The target was a bacterial J domain-containing protein.

Target sequence: MSQRDYYEVLEVSKNANEAELKKAYRQKALKFHPDKNPGDQKAEEKFKEASEAYDVLKDSEKRQIYDQFGHDGLKGRGFNGFSGFR

Starting nanobody (VHH), numbered sequentially along the chain: QVQLQESGGGLVQAGGSLRLSCAASGQTFSLKDMGWFRQAPGKEREFVALIDLRLGDTYYADSVQGRFTISRDNAETTVYLQMNSLKPEDTAVYYCAAAKNDFFMQPEFVDYWGQGTQVTVSS

Predicted structure:
Amino acid sequence: MSQRDYYEVLEVSKNANEAELKKAYRQKALKFHPDKNPGDQKAEEKFKEASEAYDVLKDSEKRQIYDQFGHDGLKGRGFNGFSGFR
Amino acid sequence: QVQLQESGGGLVQAGGSLRLSCAASGQTFSLKDMGWFRQAPGKEREFVALIDLRLGDTYYADSVQGRFTISRDNAETTVYLQMNSLKPEDTAVYYCAAAKNDFFMQPEFVDYWGQGTQVTVSS
């Protein structure tokens, strides 16, 4: 219930286009990369958080659901628990 | 299927330069990112550089920023890593990598790996 807003996670406008989303994601991924932050569990969590935000917002279908219904909307349609970035 | 073939590794003195090449063949139209990882003895494979094949944007690990340059050949799916001001710490096996997704910086999301080419930097 306390999951952060994806636009806030990536620090982008709610109107961000694909290129802006990808650039923002890449900057976060570099900042919190395990090579830069070895053994840092907080950085690992932020790295995964940014990856999840990007995965949702880059997909037009998931983004539309997220914009309308938030995190709970994704949950109800089986997009919850993005596990590809453990 | 995509196959990756590296070349250009070798032995070089500290301060020197090398240029690595990676030729991709097969179903290369599906690739989104190409780039390089490296693995030093006793260490985990680490991200070095990537190039976004559509946008041309490049991203580098902090340890190589300003010294290494990734580029591509627009006529073929071949990427290059120009390595300048080499240090003994750059000694590693360098792996070409390619991904069909946007999450290249995480090695578990790399779809294709090359065989690796040894780079040894003597002091």

All structures and binding outcomes described here were computed, not measured.

The first design made L55E+Y59D+F103R in the nanobody, and predicted affinity fell far below that of the starting sequence. F103 in CDR3 had rested against the target's Y25, S51, Y54, D55, K58 and F85. In CDR2, Y59 had lain against the target's R26 and L30, while L55 grazed its K22. The variant could not be placed reliably, perhaps because two packing rings had given way to charged side chains.

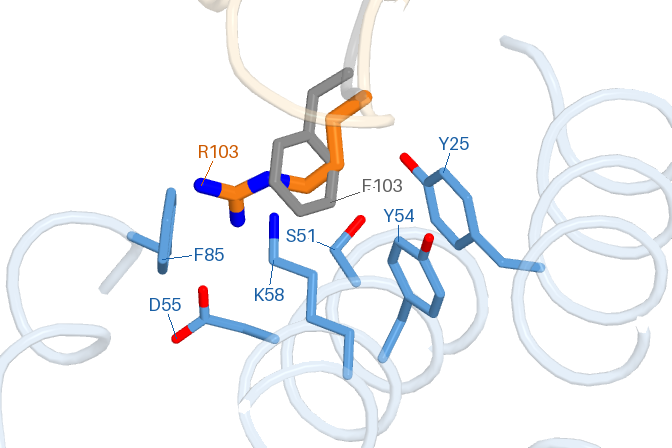
F103R near the target's Y25, Y54, D55 and F85, with the old side chain gray, the new one orange and target residues blue. Dashes in these pictures mark polar contacts in a single prediction; the text follows the consensus of the predictions, so the two can differ.

R54I+L55D+F103Y gave higher predicted affinity and became the parent sequence. Y103 still packed against the target's Y25 and Y54 and added a hydrogen bond to the target's D55, a plausible benefit of the hydroxyl. In CDR2, I54 lost the arginine's faint contact with target E18, and the new aspartate only brushed target K22. The binder's K32 also no longer sat near the like-charged target K58. No one edit could be credited.

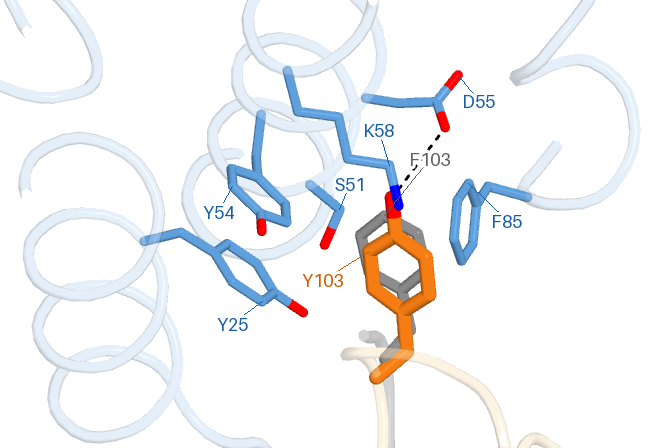
F103Y among the target's Y25, S51, Y54, D55, K58 and F85.

With D33I+D55V+F109Y, predicted affinity was much lower, and no dependable complex emerged. D33 in CDR1 had formed a salt bridge with the target's R26, which isoleucine could not replace. That seemed the likeliest cost, since the binder's D55 had made only slight contact and its F109, in CDR3, had no consistent partner.

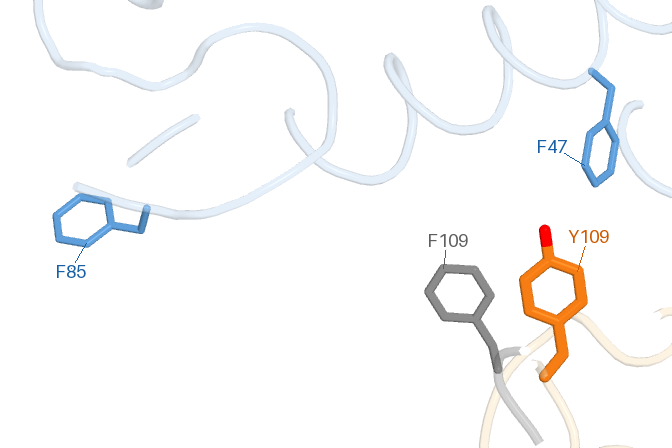
F109Y beside the target's F47 and F85.

Y59F+Q106K+F109L also lowered predicted affinity sharply. F59 stayed against the target's R26 but lost L30. In CDR3, K106 kept the glutamine's contact with target F47 and reached F85, while L109 packed against target F85 and R86. The added contacts did not explain the drop, although a new lysine may have been unwelcome on this largely basic surface.

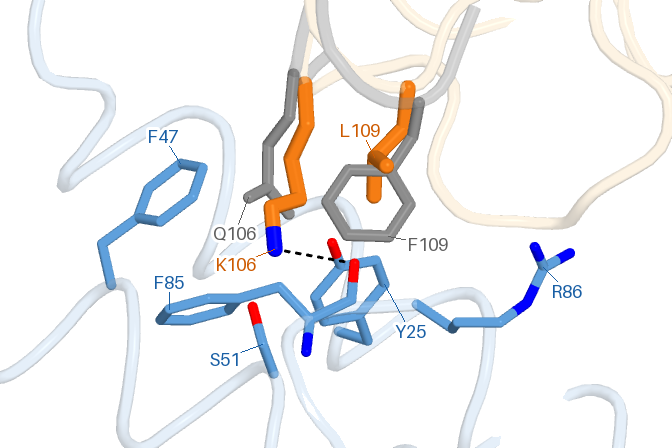
Q106K and F109L with the target's Y25, F47, F85 and R86.

Predicted affinity was far lower for L50I+D102V, whose position on the target was uncertain. L50 in CDR2 had only skimmed the target's R26. D102 in CDR3, however, had formed salt bridges with target R26 and K58 and had both packed against and hydrogen-bonded to target Y54. Valine offered neither the charge nor the hydrogen-bond acceptors, which probably accounted for much of the loss.

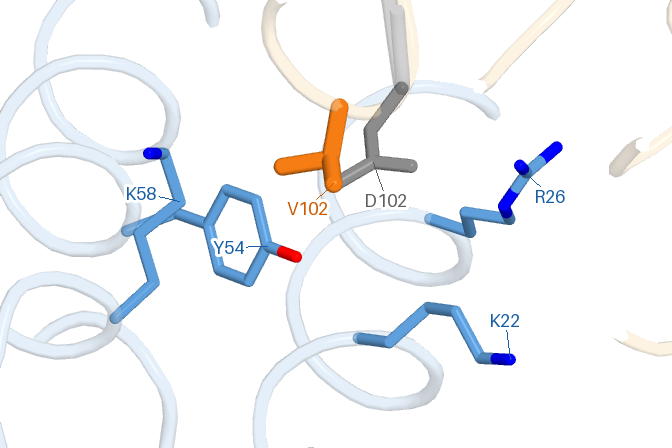
D102V amid the target's K22, R26, Y54 and K58.

Y103K+Q106W brought a large fall in predicted affinity. K103 formed a salt bridge with the target's D55, hydrogen-bonded to S51 and stayed against Y25, but lost the tyrosine's packing on Y54. W106 retained target F47, reached P34 and hydrogen-bonded to Y25. These new interactions may not have made up for losing the ring at 103, or the bulky tryptophan may have fitted poorly.

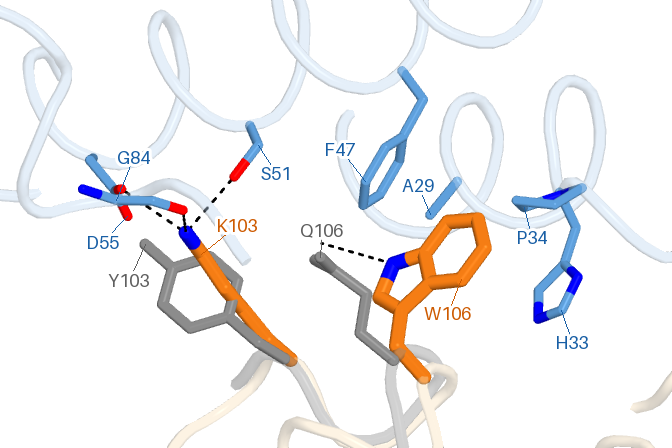
Y103K and Q106W near the target's P34, F47, S51 and D55.

F104L+Q106D, both in CDR3, raised predicted affinity and were carried into the parent sequence. Neither phenylalanine nor leucine at 104 touched the target consistently, and D106 lay against the target's F47 just as glutamine had. The contacts therefore left the gain unexplained, though a shift in loop shape or the extra negative charge could have contributed.

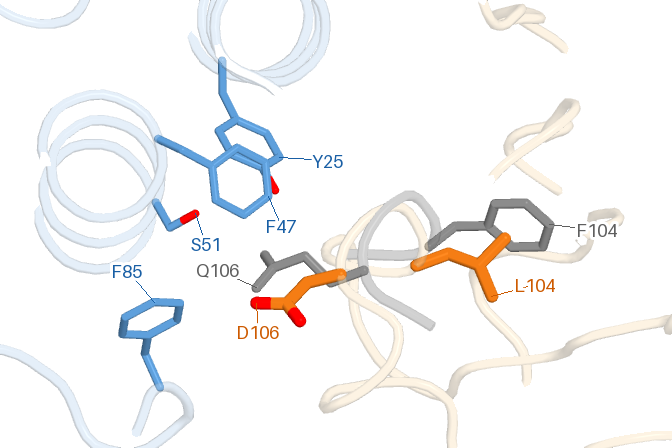
Q106D and F104L with the target's Y25, F47, S51 and F85.

For D33E+D55N, predicted affinity was much lower. The binder's D55 had formed a salt bridge with target K22 in the parent sequence, whereas neutral asparagine hardly reached it. E33 kept the salt bridge to target R26, but the binder's M105 stopped packing on that arginine and its D102 gained a backbone hydrogen bond there. Either the lost charge or a rearrangement around the longer glutamate could have been responsible.

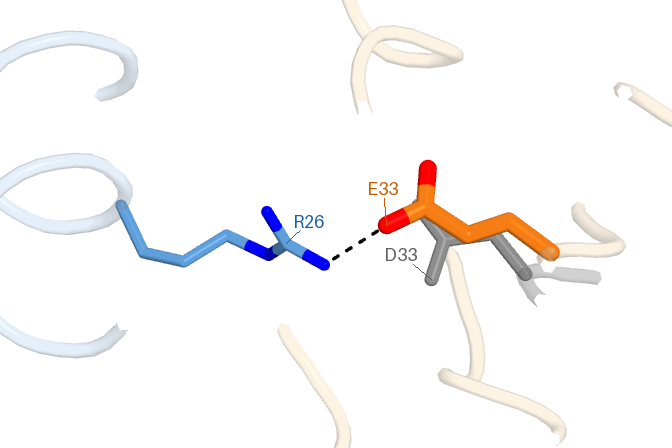
D33E next to the target's R26.

Y59G+E108K left predicted affinity far below that of the parent sequence. Glycine gave up the tyrosine's packing against the target's R26 and L30, and a new salt bridge from the binder's D57 to R26 evidently did not compensate. Position 108 in CDR3 remained peripheral, with glutamate grazing target R86 and lysine grazing target F85. The missing ring was the clearer loss, although the charge reversal may have added to it.

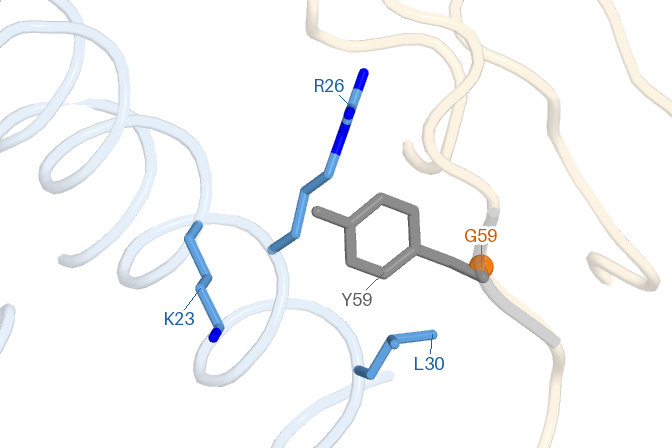
Y59G near the target's K23, R26 and L30.

A steep drop in predicted affinity followed D55K+D102N, and the model found no reliable binding arrangement. In the parent sequence, the binder's D55 had paired with target K22, and its D102 with target K58. Lysine made the first pairing potentially repulsive, while asparagine preserved the shape at 102 without the charge. The result suggested that these target lysines needed acidic partners.

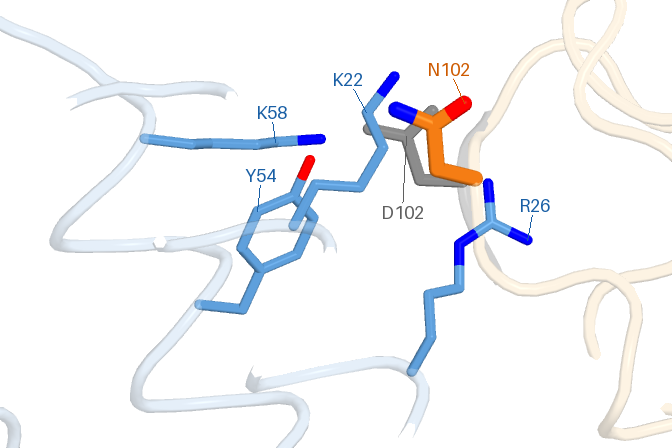
D102N, overlaid on the parent sequence's pose, with the target's K22, R26, Y54 and K58.

D55L+D106Q+F109K had lower predicted affinity. L55 exchanged the salt bridge to target K22 for packing against A19 and K22. Q106 stayed against target F47 and hydrogen-bonded to Y25, while K109 kept the phenylalanine's contact with target F85 and hydrogen-bonded to the G84 backbone rather than packing on it. Every edit made the binder more positive, which may have outweighed the new hydrogen bonds.

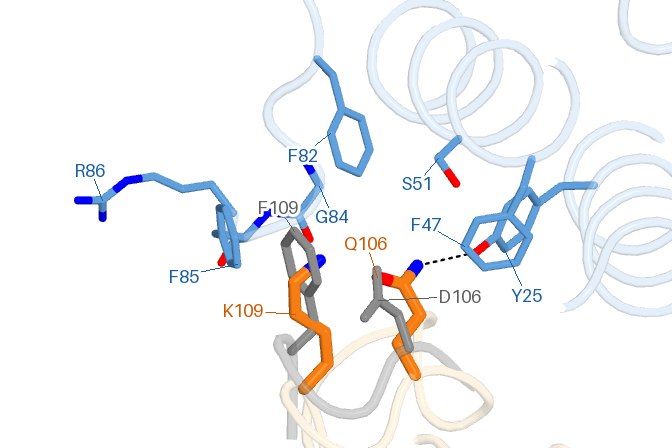
D106Q and F109K with the target's Y25, F47, G84 and F85.

Predicted affinity dropped a long way with L50I+D106E+F109L. I50 lost a marginal contact with the target's R26, E106 stayed against its F47, and L109 kept its F85 but not G84. The larger change came at the unedited binder residue M105, which no longer packed on target R26, A29 and L30, although neighboring L104 picked up A29. These conservative edits seemed to have shifted how CDR3 sat on the helix.

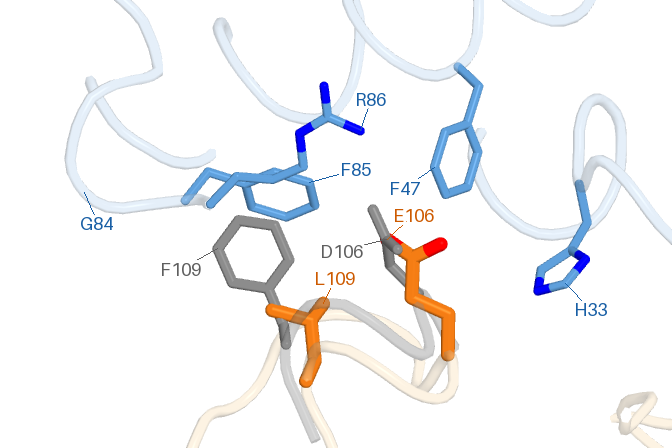
F109L and D106E near the target's H33, F47, G84 and F85.

D55Y+Y59L+Y103H yielded much lower predicted affinity and no trustworthy pose. The edits removed the binder's salt bridge to target K22 and its ring against target R26 and L30. They also replaced the tyrosine that had packed on target Y25, Y54 and F82 and hydrogen-bonded to target D55. With so much altered together, the loss could not be traced to one position.

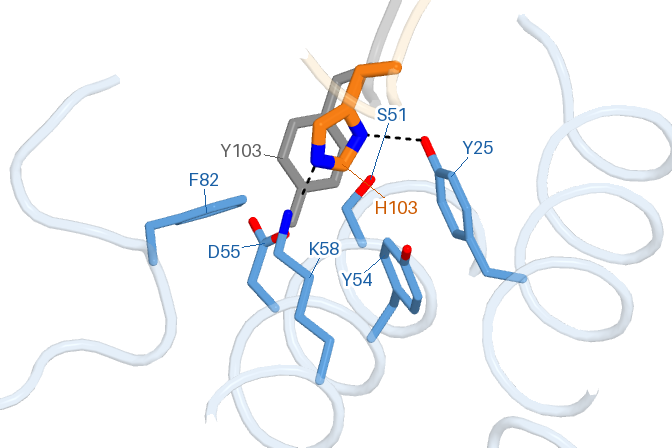
Y103H among the target's Y25, Y54, D55 and F82.

Predicted affinity was higher with K32N+P107K, and this design became the parent sequence. Neither position 32 in CDR1 nor position 107 in CDR3 made lasting contact with the target, before or after the edits. Elsewhere, the binder's D102 gained a backbone hydrogen bond to target R26. Any benefit was probably indirect, perhaps through a change in CDR3 conformation once the proline was gone.

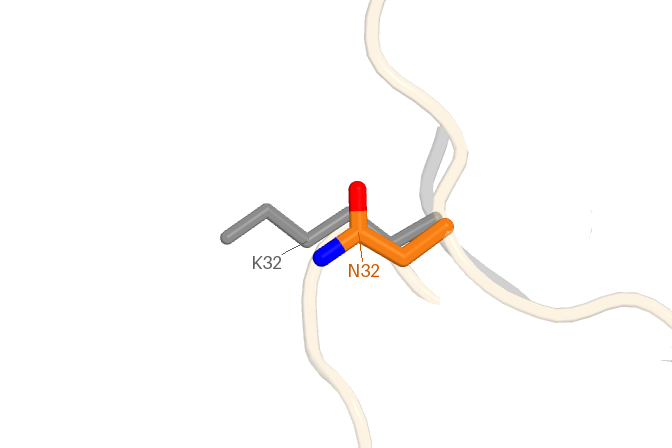
K32N, with no target residue near enough to be drawn.

Y59A+F109Y reduced predicted affinity greatly. Alanine lost the tyrosine's packing against the target's R26 and only grazed L30, while Y109 left target F82 for slight contacts with F85 and R86. The backbone hydrogen bond between binder D102 and target R26 also disappeared. Salt bridges gained from the binder's D55 and D57 to target K22 and R26, respectively, apparently could not replace the packing.

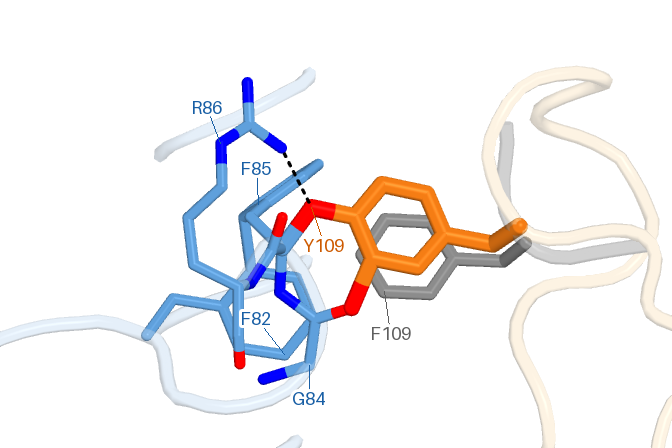
F109Y near the target's F82, G84, F85 and R86.

I54V+Y103L came out far lower in predicted affinity. V54 lost only a glancing contact with the target's K22. L103 packed against the target's Y25, S51, Y54 and D55, but lacked the tyrosine's hydrogen bond to that aspartate and its contact with F82. Hydrophobic bulk alone seemed insufficient at this partly aromatic, partly polar site.

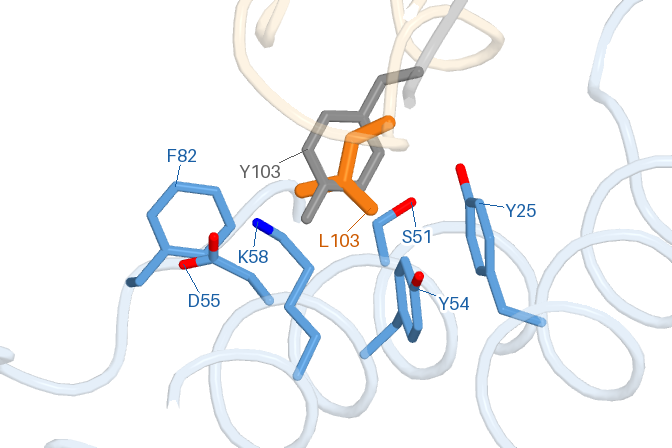
Y103L among the target's Y25, S51, Y54, D55 and F82.

Y103H+F109Y left predicted affinity about the same, and the parent sequence was retained. H103 hydrogen-bonded to the target's Y25 and D55 and packed against both and S51, while Y109 lost target F82 without finding a stable replacement. A polar ring could apparently stand in for tyrosine at 103. This hinted that the large loss with D55Y+Y59L+Y103H owed more to its CDR2 edits, and the one with Y59A+F109Y more to the alanine.

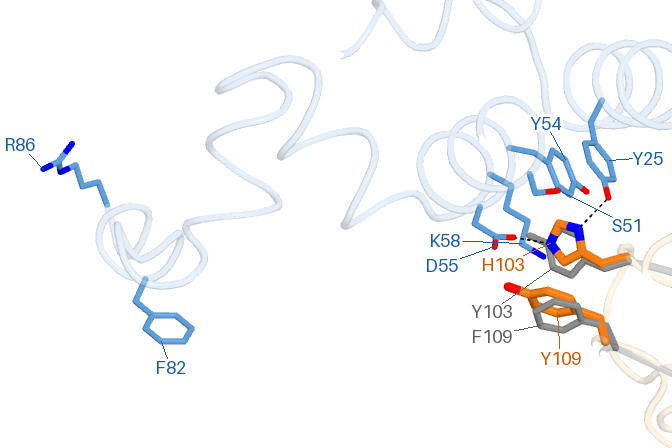
Y103H and F109Y with the target's Y25, S51, D55 and F82.

With D33E+D52S, predicted affinity was much lower. D52 in CDR2 had formed salt bridges with the target's K22 and R26, whereas serine merely brushed K22, which gained a salt bridge from the binder's D55. E33 still paired with target R26, but the binder's M105 again lost its packing there, this time settling against target H33. Both the missing carboxylate and the longer side chain at 33 were plausible causes.

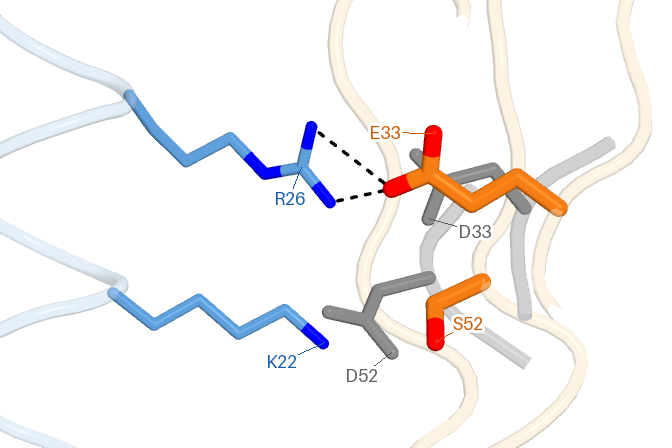
D52S and D33E beside the target's K22 and R26.

The best design overall carried K32N+R54I+L55D+F103Y+F104L+Q106D+P107K. Its predicted affinity was far higher than that of the starting nanobody, and its interface was modelled with confidence.

Final sequence: QVQLQESGGGLVQAGGSLRLSCAASGQTFSLNDMGWFRQAPGKEREFVALIDLIDGDTYYADSVQGRFTISRDNAETTVYLQMNSLKPEDTAVYYCAAAKNDYLMDKEFVDYWGQGTQVTVSS

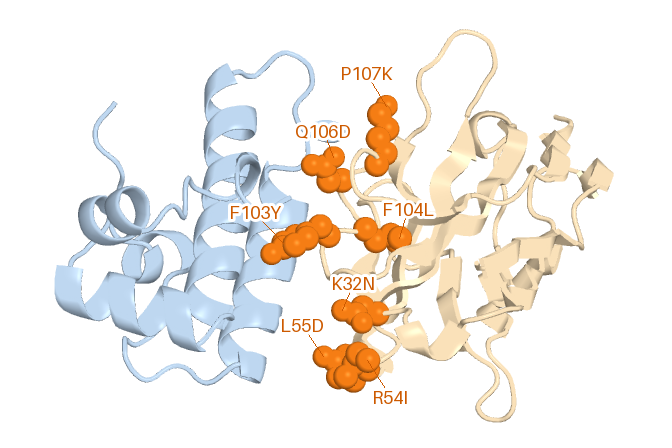
The final complex, with the target pale blue, the binder pale orange and side chains that differ from the start shown as orange spheres.

The predictions favored a binder that met the target's K22, R26 and K58 with short acidic side chains at 33, 52 and 102. Aspartate was also favored at binder position 55, although its salt bridge to K22 came and went. Position 103 did best with a ring able to hydrogen-bond to the target's D55 while packing on its Y25: tyrosine was retained, and histidine was tolerated in one design. Tyrosine at 59 covered target R26, while D106 and F109 rested against target F47 and F82, with the F109 contact appearing more dispensable. The unedited M105 packed on target R26, A29 and L30, and the framework contributed a backbone hydrogen bond from binder F47 to target D35 and a salt bridge from binder D62 to target K36.

Because edits always came in combination, these preferences remained inferences. The predictions argued against removing the acidic anchors, lengthening the binder's D33, replacing its Y59, putting an aliphatic or strongly basic side chain at 103, or dislodging M105 from the target's helix.